# Designing a minibinder for Leptospira acetolactate synthase

How does a small protein cover greasy side chains while also satisfying a strand's polar backbone and the charges nearby? This site on acetolactate synthase from Leptospira poses that problem, with aliphatic helix residues lying beside a strand that carries tryptophans and arginines.

Target sequence: MNFMDSRKNEDYSYYIASEDGPSPILRLIGILSRKSIDWKDWRLWRNKENNSQDIIITIHTGQPEKILNLFRTIPEITGVHYVESDPKSETISKHPPREADELTVSAP

Starting binder: DNIYIIRLFRITAKQPNKRELLQELILKDFDEVLSALENIMESPKDYSFEINISKIPQPGGGPGAYIIIVDITIFDDQ

All structures and binding effects described here are computed, not measured.

## Ile53 to Asp

Problem: What happens when binder Ile53, in strand 3, becomes Asp?

Solution: Predicted binding is weaker than for the starting design. Ile53 rests against target Ile29, Trp39 and Trp42, whereas the variant cannot be placed reliably. A carboxylate probably pays too much to shed water in this hydrophobic patch.

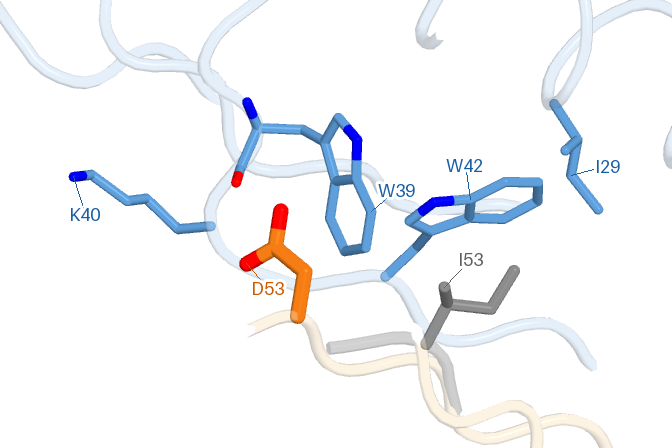
Ile53 to Asp, overlaid on the earlier pose near target Ile29, Trp39 and Trp42, with the old side chain gray, the new one orange and target residues blue. Dashes in these pictures mark polar contacts in a single prediction; the text goes by what most predictions agree on, which may be fewer bonds.

## Lys55 to Ile

Problem: Further along strand 3, how does Lys55 to Ile fare?

Solution: This mutation is predicted to diminish binding. Lysine pairs its charge with target Asp38 and leans on target Trp39. The variant has no dependable pose, perhaps because isoleucine cannot form the salt bridge.

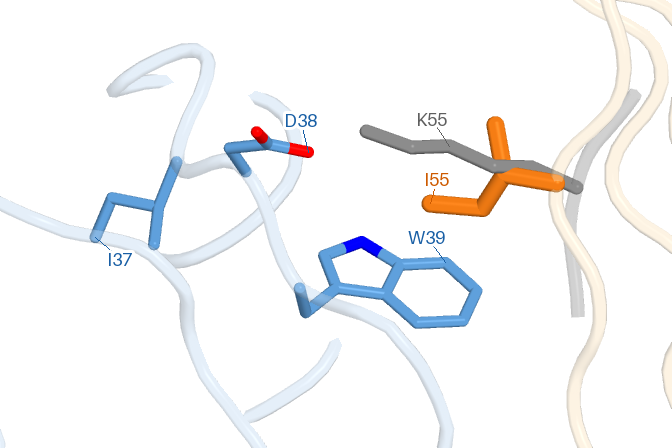
Lys55 to Ile, overlaid on the earlier pose beside target Asp38 and Trp39.

## Met41 to Phe

Problem: What does Met41 to Phe do in the binder's helix 1?

Solution: Predicted binding is about the same. Both side chains cover target Gly21, Pro22 and Ile25, so the ring finds no new partner.

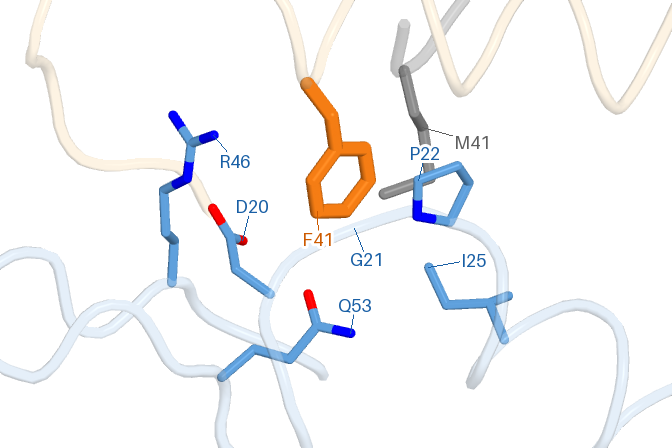
Met41 to Phe near target Gly21, Pro22 and Ile25.

## Leu37 to Ile

Problem: In the same helix, does shifting a branch with Leu37 to Ile matter?

Solution: Little change in binding is predicted. Either isomer gives target Leu26 a hydrophobic neighbor.

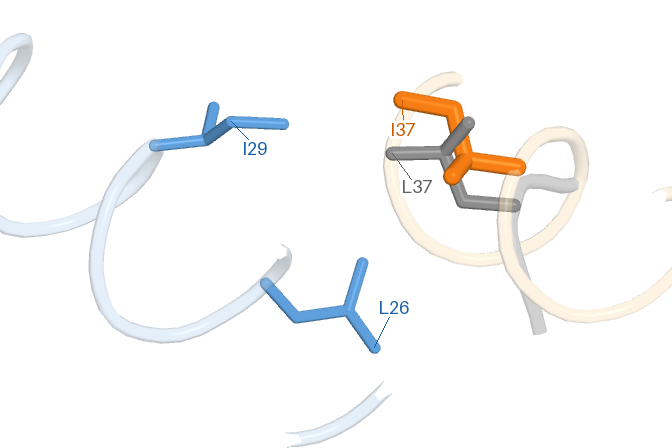
Leu37 to Ile with target Leu26 and Ile29.

## Arg7 to Ile

Problem: What follows from Arg7 to Ile in the binder's strand 1?

Solution: The prediction is weaker binding. Arg7 has no lasting contact with the target, yet the variant lacks a reliable pose. The contacts do not explain this result.

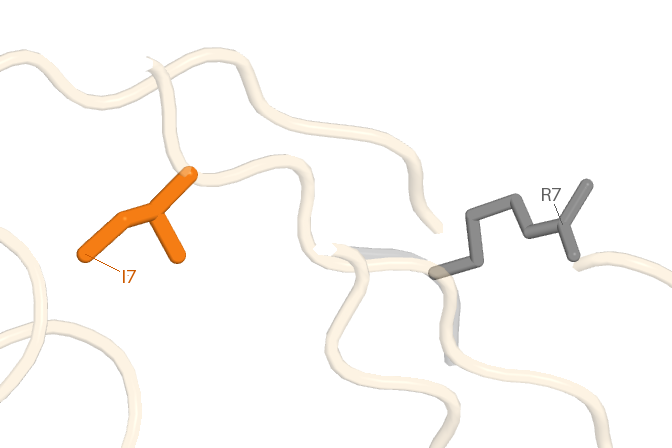
Arg7 to Ile, overlaid on the earlier pose, with no target residue close enough to draw.

## Glu50 to Ile

Problem: How does the binder respond to Glu50 to Ile in strand 3?

Solution: Predicted binding holds roughly steady. A salt bridge to target Arg43 gives way to glancing contact with target Arg43, Leu44 and Trp45, suggesting that this charge pair contributes little.

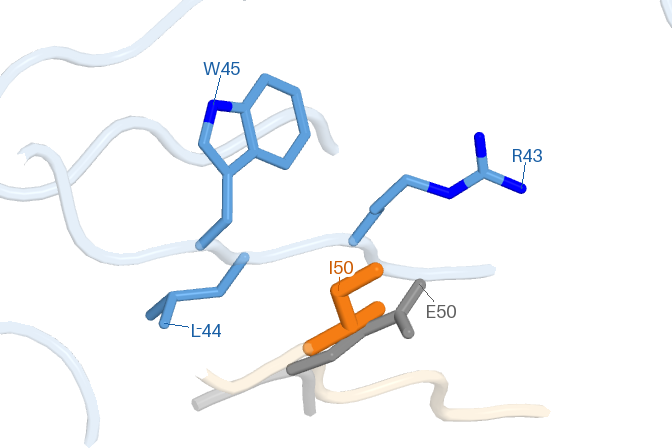
Glu50 to Ile beside target Arg43, Leu44 and Trp45.

## Phe49 to Trp

Problem: Next door in strand 3, what comes of Phe49 to Trp?

Solution: Predicted binding is essentially unchanged, so the starting design remains the running best. Both rings lie against target Arg46. The variant adds a hydrogen bond between its backbone and that residue's, without evident benefit.

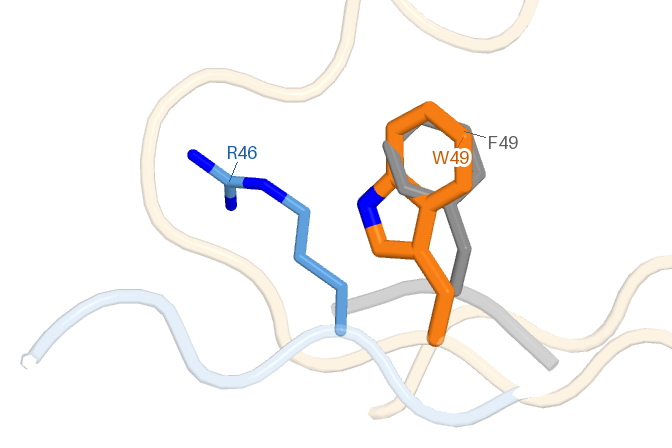
Phe49 to Trp with target Arg46.

## Phe49 to Tyr

Problem: At the same position, what comes of Phe49 to Tyr?

Solution: The mutation is predicted to boost binding, and this variant becomes the running best. Tyr49 keeps the packing against target Arg46, pairs with its backbone, reaches target Leu44 and hydrogen-bonds to target Gln53. Nearby, binder Ser48 gains a hydrogen bond to the backbone of target Lys48, and binder Glu50 settles against target Trp45.

Tryptophan also makes the backbone bond, so that alone seems insufficient. Tyrosine may fit better overall along the strand.

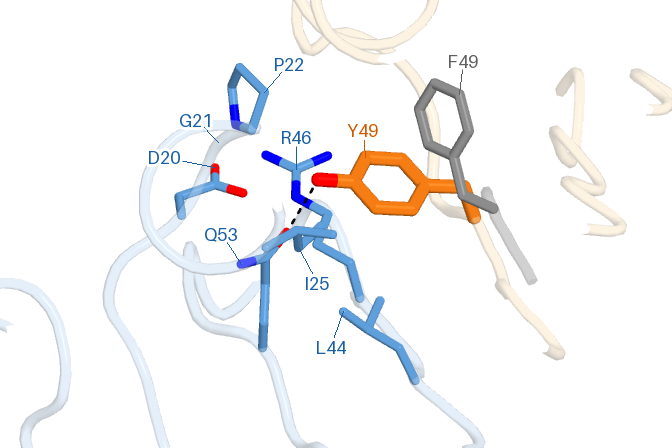
Phe49 to Tyr among target Leu44, Arg46 and Gln53.

## Ile68 to Phe

Problem: With Tyr49 in place, what does Ile68 to Phe do in the binder's strand 4?

Solution: It is predicted to diminish binding. Both residues touch target Trp39, so no partner is lost, but the larger, flat ring may fit less comfortably.

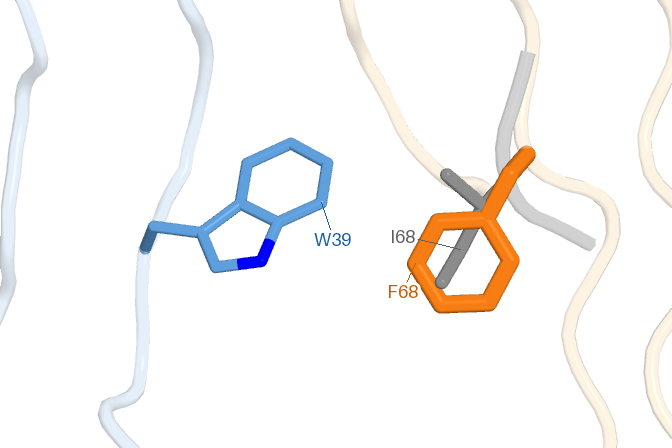
Ile68 to Phe beside target Trp39.

## Ser48 to Trp

Problem: How does Ser48 to Trp fare in the binder loop before strand 3?

Solution: Predicted binding is weaker. Serine nestles against target Trp45 and hydrogen-bonds to the backbone of target Lys48, while tryptophan only rests against that lysine. Added bulk apparently cannot replace the small polar group's contacts.

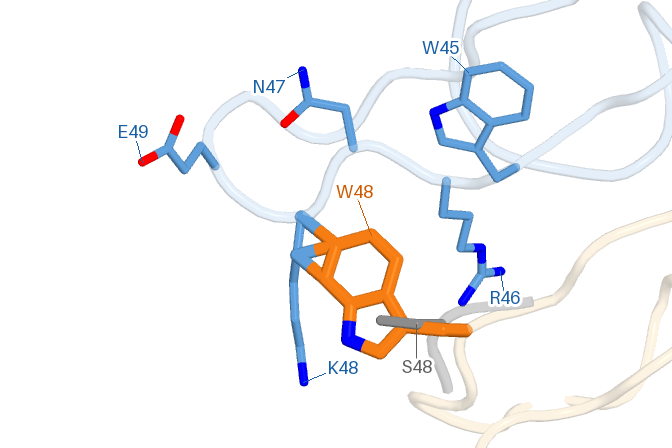
Ser48 to Trp near target Trp45 and Lys48.

## Val33 to Phe

Problem: Back in helix 1, what is the effect of Val33 to Phe?

Solution: Predicted binding is far stronger, and Phe33 joins Tyr49 in the running best. Valine has no consistent target contact, whereas phenylalanine reaches target Ile29, which binder Leu34 now touches too. The longer side chain plausibly buries more of the target's hydrophobic helix face.

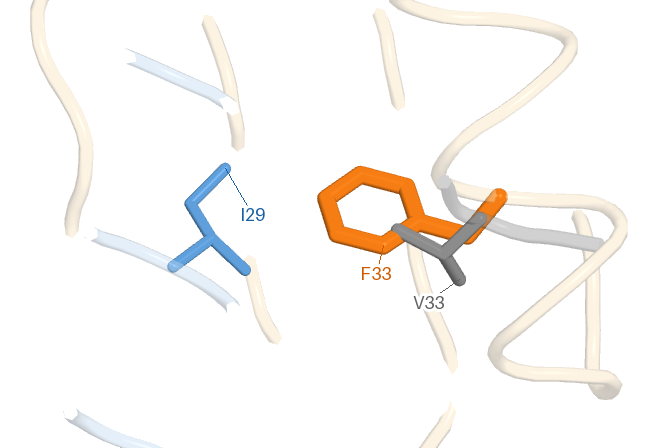
Val33 to Phe with target Ile29.

## Lys55 to Tyr

Problem: What happens in strand 3 with Lys55 to Tyr?

Solution: This mutation is predicted to diminish binding sharply. In the running best, Lys55 forms a salt bridge with target Asp38, lies against target Trp39 and hydrogen-bonds to its backbone. As with isoleucine, no trustworthy pose emerges, suggesting that the site favors a positive charge on a flexible chain.

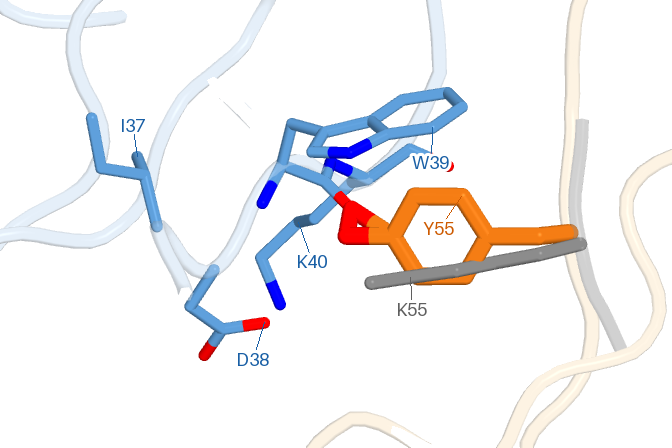
Lys55 to Tyr near target Asp38 and Trp39.

## Pro44 to Val

Problem: At the end of the binder's helix 1, what does Pro44 to Val do?

Solution: It is predicted to boost binding, and Val44 is carried forward. Proline only grazes target Arg46, and valine has no persistent target contact, but binder Glu42 now meets target Pro22. The benefit may be indirect, with the helix end adjusting once proline's ring no longer constrains it.

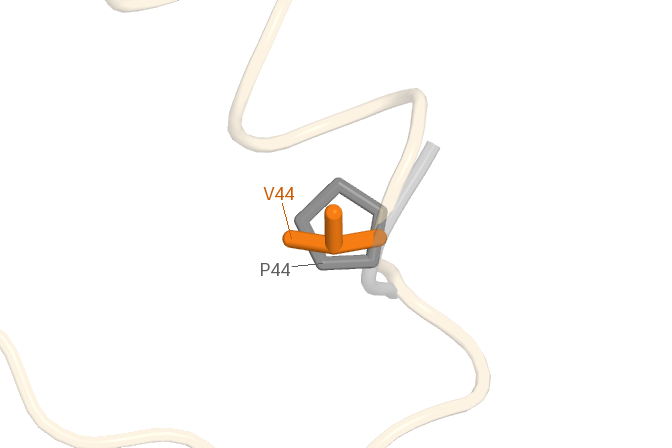
Pro44 to Val, with no target residue close enough to draw.

## Tyr49 to Met

Problem: How does Tyr49 to Met, in strand 3, compare with the running best?

Solution: Predicted binding is similar, and Tyr49 stays. Methionine retains the packing and backbone bond with target Arg46 but loses target Leu44 and Gln53. Neither tyrosine's ring nor its hydroxyl therefore seems essential in this background, and the contacts do not fully explain its earlier advantage.

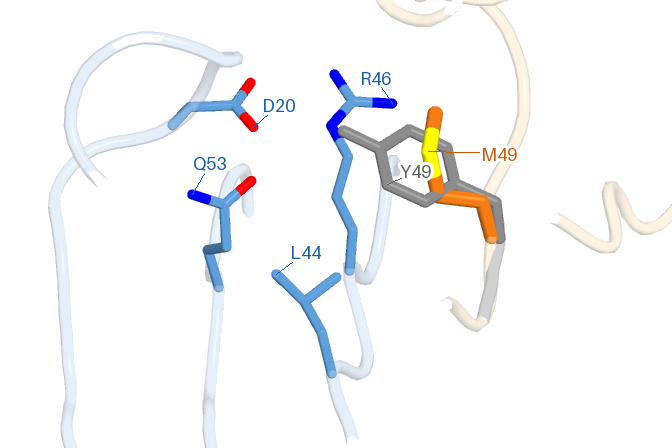
Tyr49 to Met among target Leu44, Arg46 and Gln53.

## Glu50 to Asp

Problem: Does shortening the neighboring side chain, Glu50 to Asp, matter?

Solution: Predicted binding hardly moves, and Glu50 remains. Both acids sit against target Trp45, consistent with the tolerance this position shows for isoleucine.

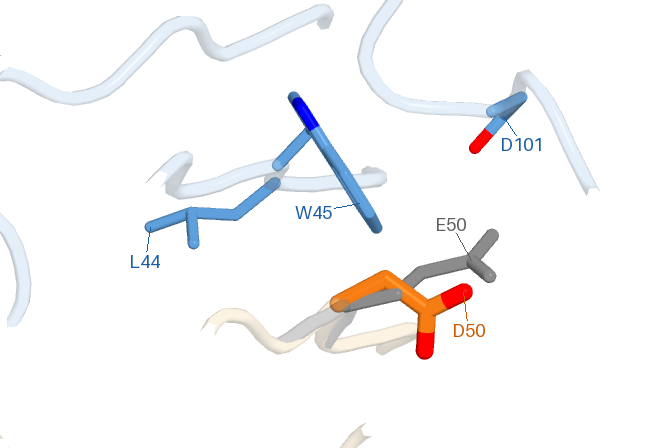
Glu50 to Asp near target Leu44 and Trp45, with the old binder overlaid on the new pose.

## Pro59 to Gly

Problem: In the binder loop after strand 3, what follows from Pro59 to Gly?

Solution: No appreciable change in binding is predicted, so Pro59 stays. Glycine allows more backbone freedom, but neither residue engages the target steadily.

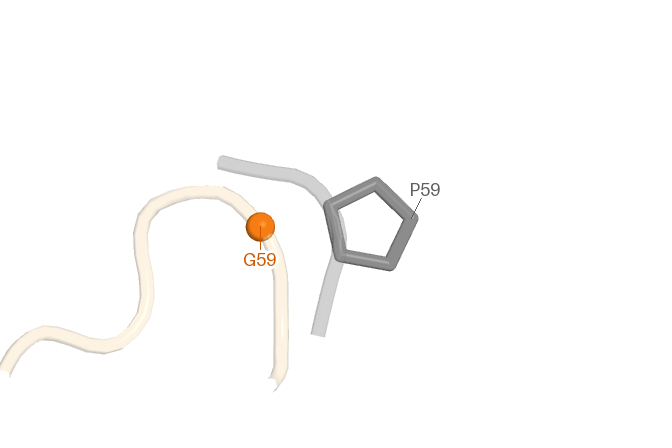
Pro59 to Gly, with no target residue close enough to draw.

## The design with Val33 to Phe, Pro44 to Val and Phe49 to Tyr

The overall best variant carries these three mutations. Its interface is modelled with confidence, and its predicted binding is far stronger than the starting design's.

Final binder: DNIYIIRLFRITAKQPNKRELLQELILKDFDEFLSALENIMESVKDYSYEINISKIPQPGGGPGAYIIIVDITIFDDQ

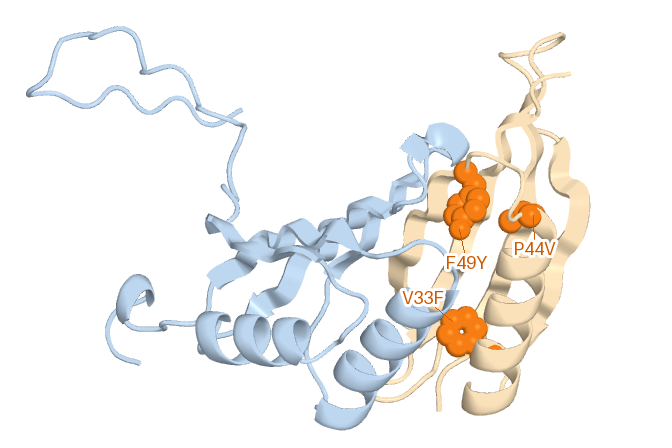
The whole final complex, with the target pale blue, the binder pale orange and side chains that differ from the start as orange spheres.

## What this target wants from a binder

The predictions favor a hydrophobic helix face. Binder Phe30, Phe33, Leu34, Leu37 and Met41 together cover target Pro22, Ile25, Leu26 and Ile29. Position 33 benefits from phenylalanine's reach, while 37 and 41 accept the other hydrophobic residues tried. At the helix end, position 44 does better with valine than proline.

They also favor a strand that pairs with the target's, joining the backbones of binder 49, 51 and 53 to target Arg46, Leu44 and Trp42. Tyrosine or methionine suits binder position 49, and position 50 is permissive. Around target Trp39, the preferred binder residues are isoleucines at 53 and 68 and a lysine at 55 that also reaches target Asp38.

In the binder, the predictions argue against aspartate at 53, uncharged replacements for Lys55, and bulky rings in place of Ser48 or Ile68. They also favor Arg7 over isoleucine, a reminder that a residue without steady target contact can still matter.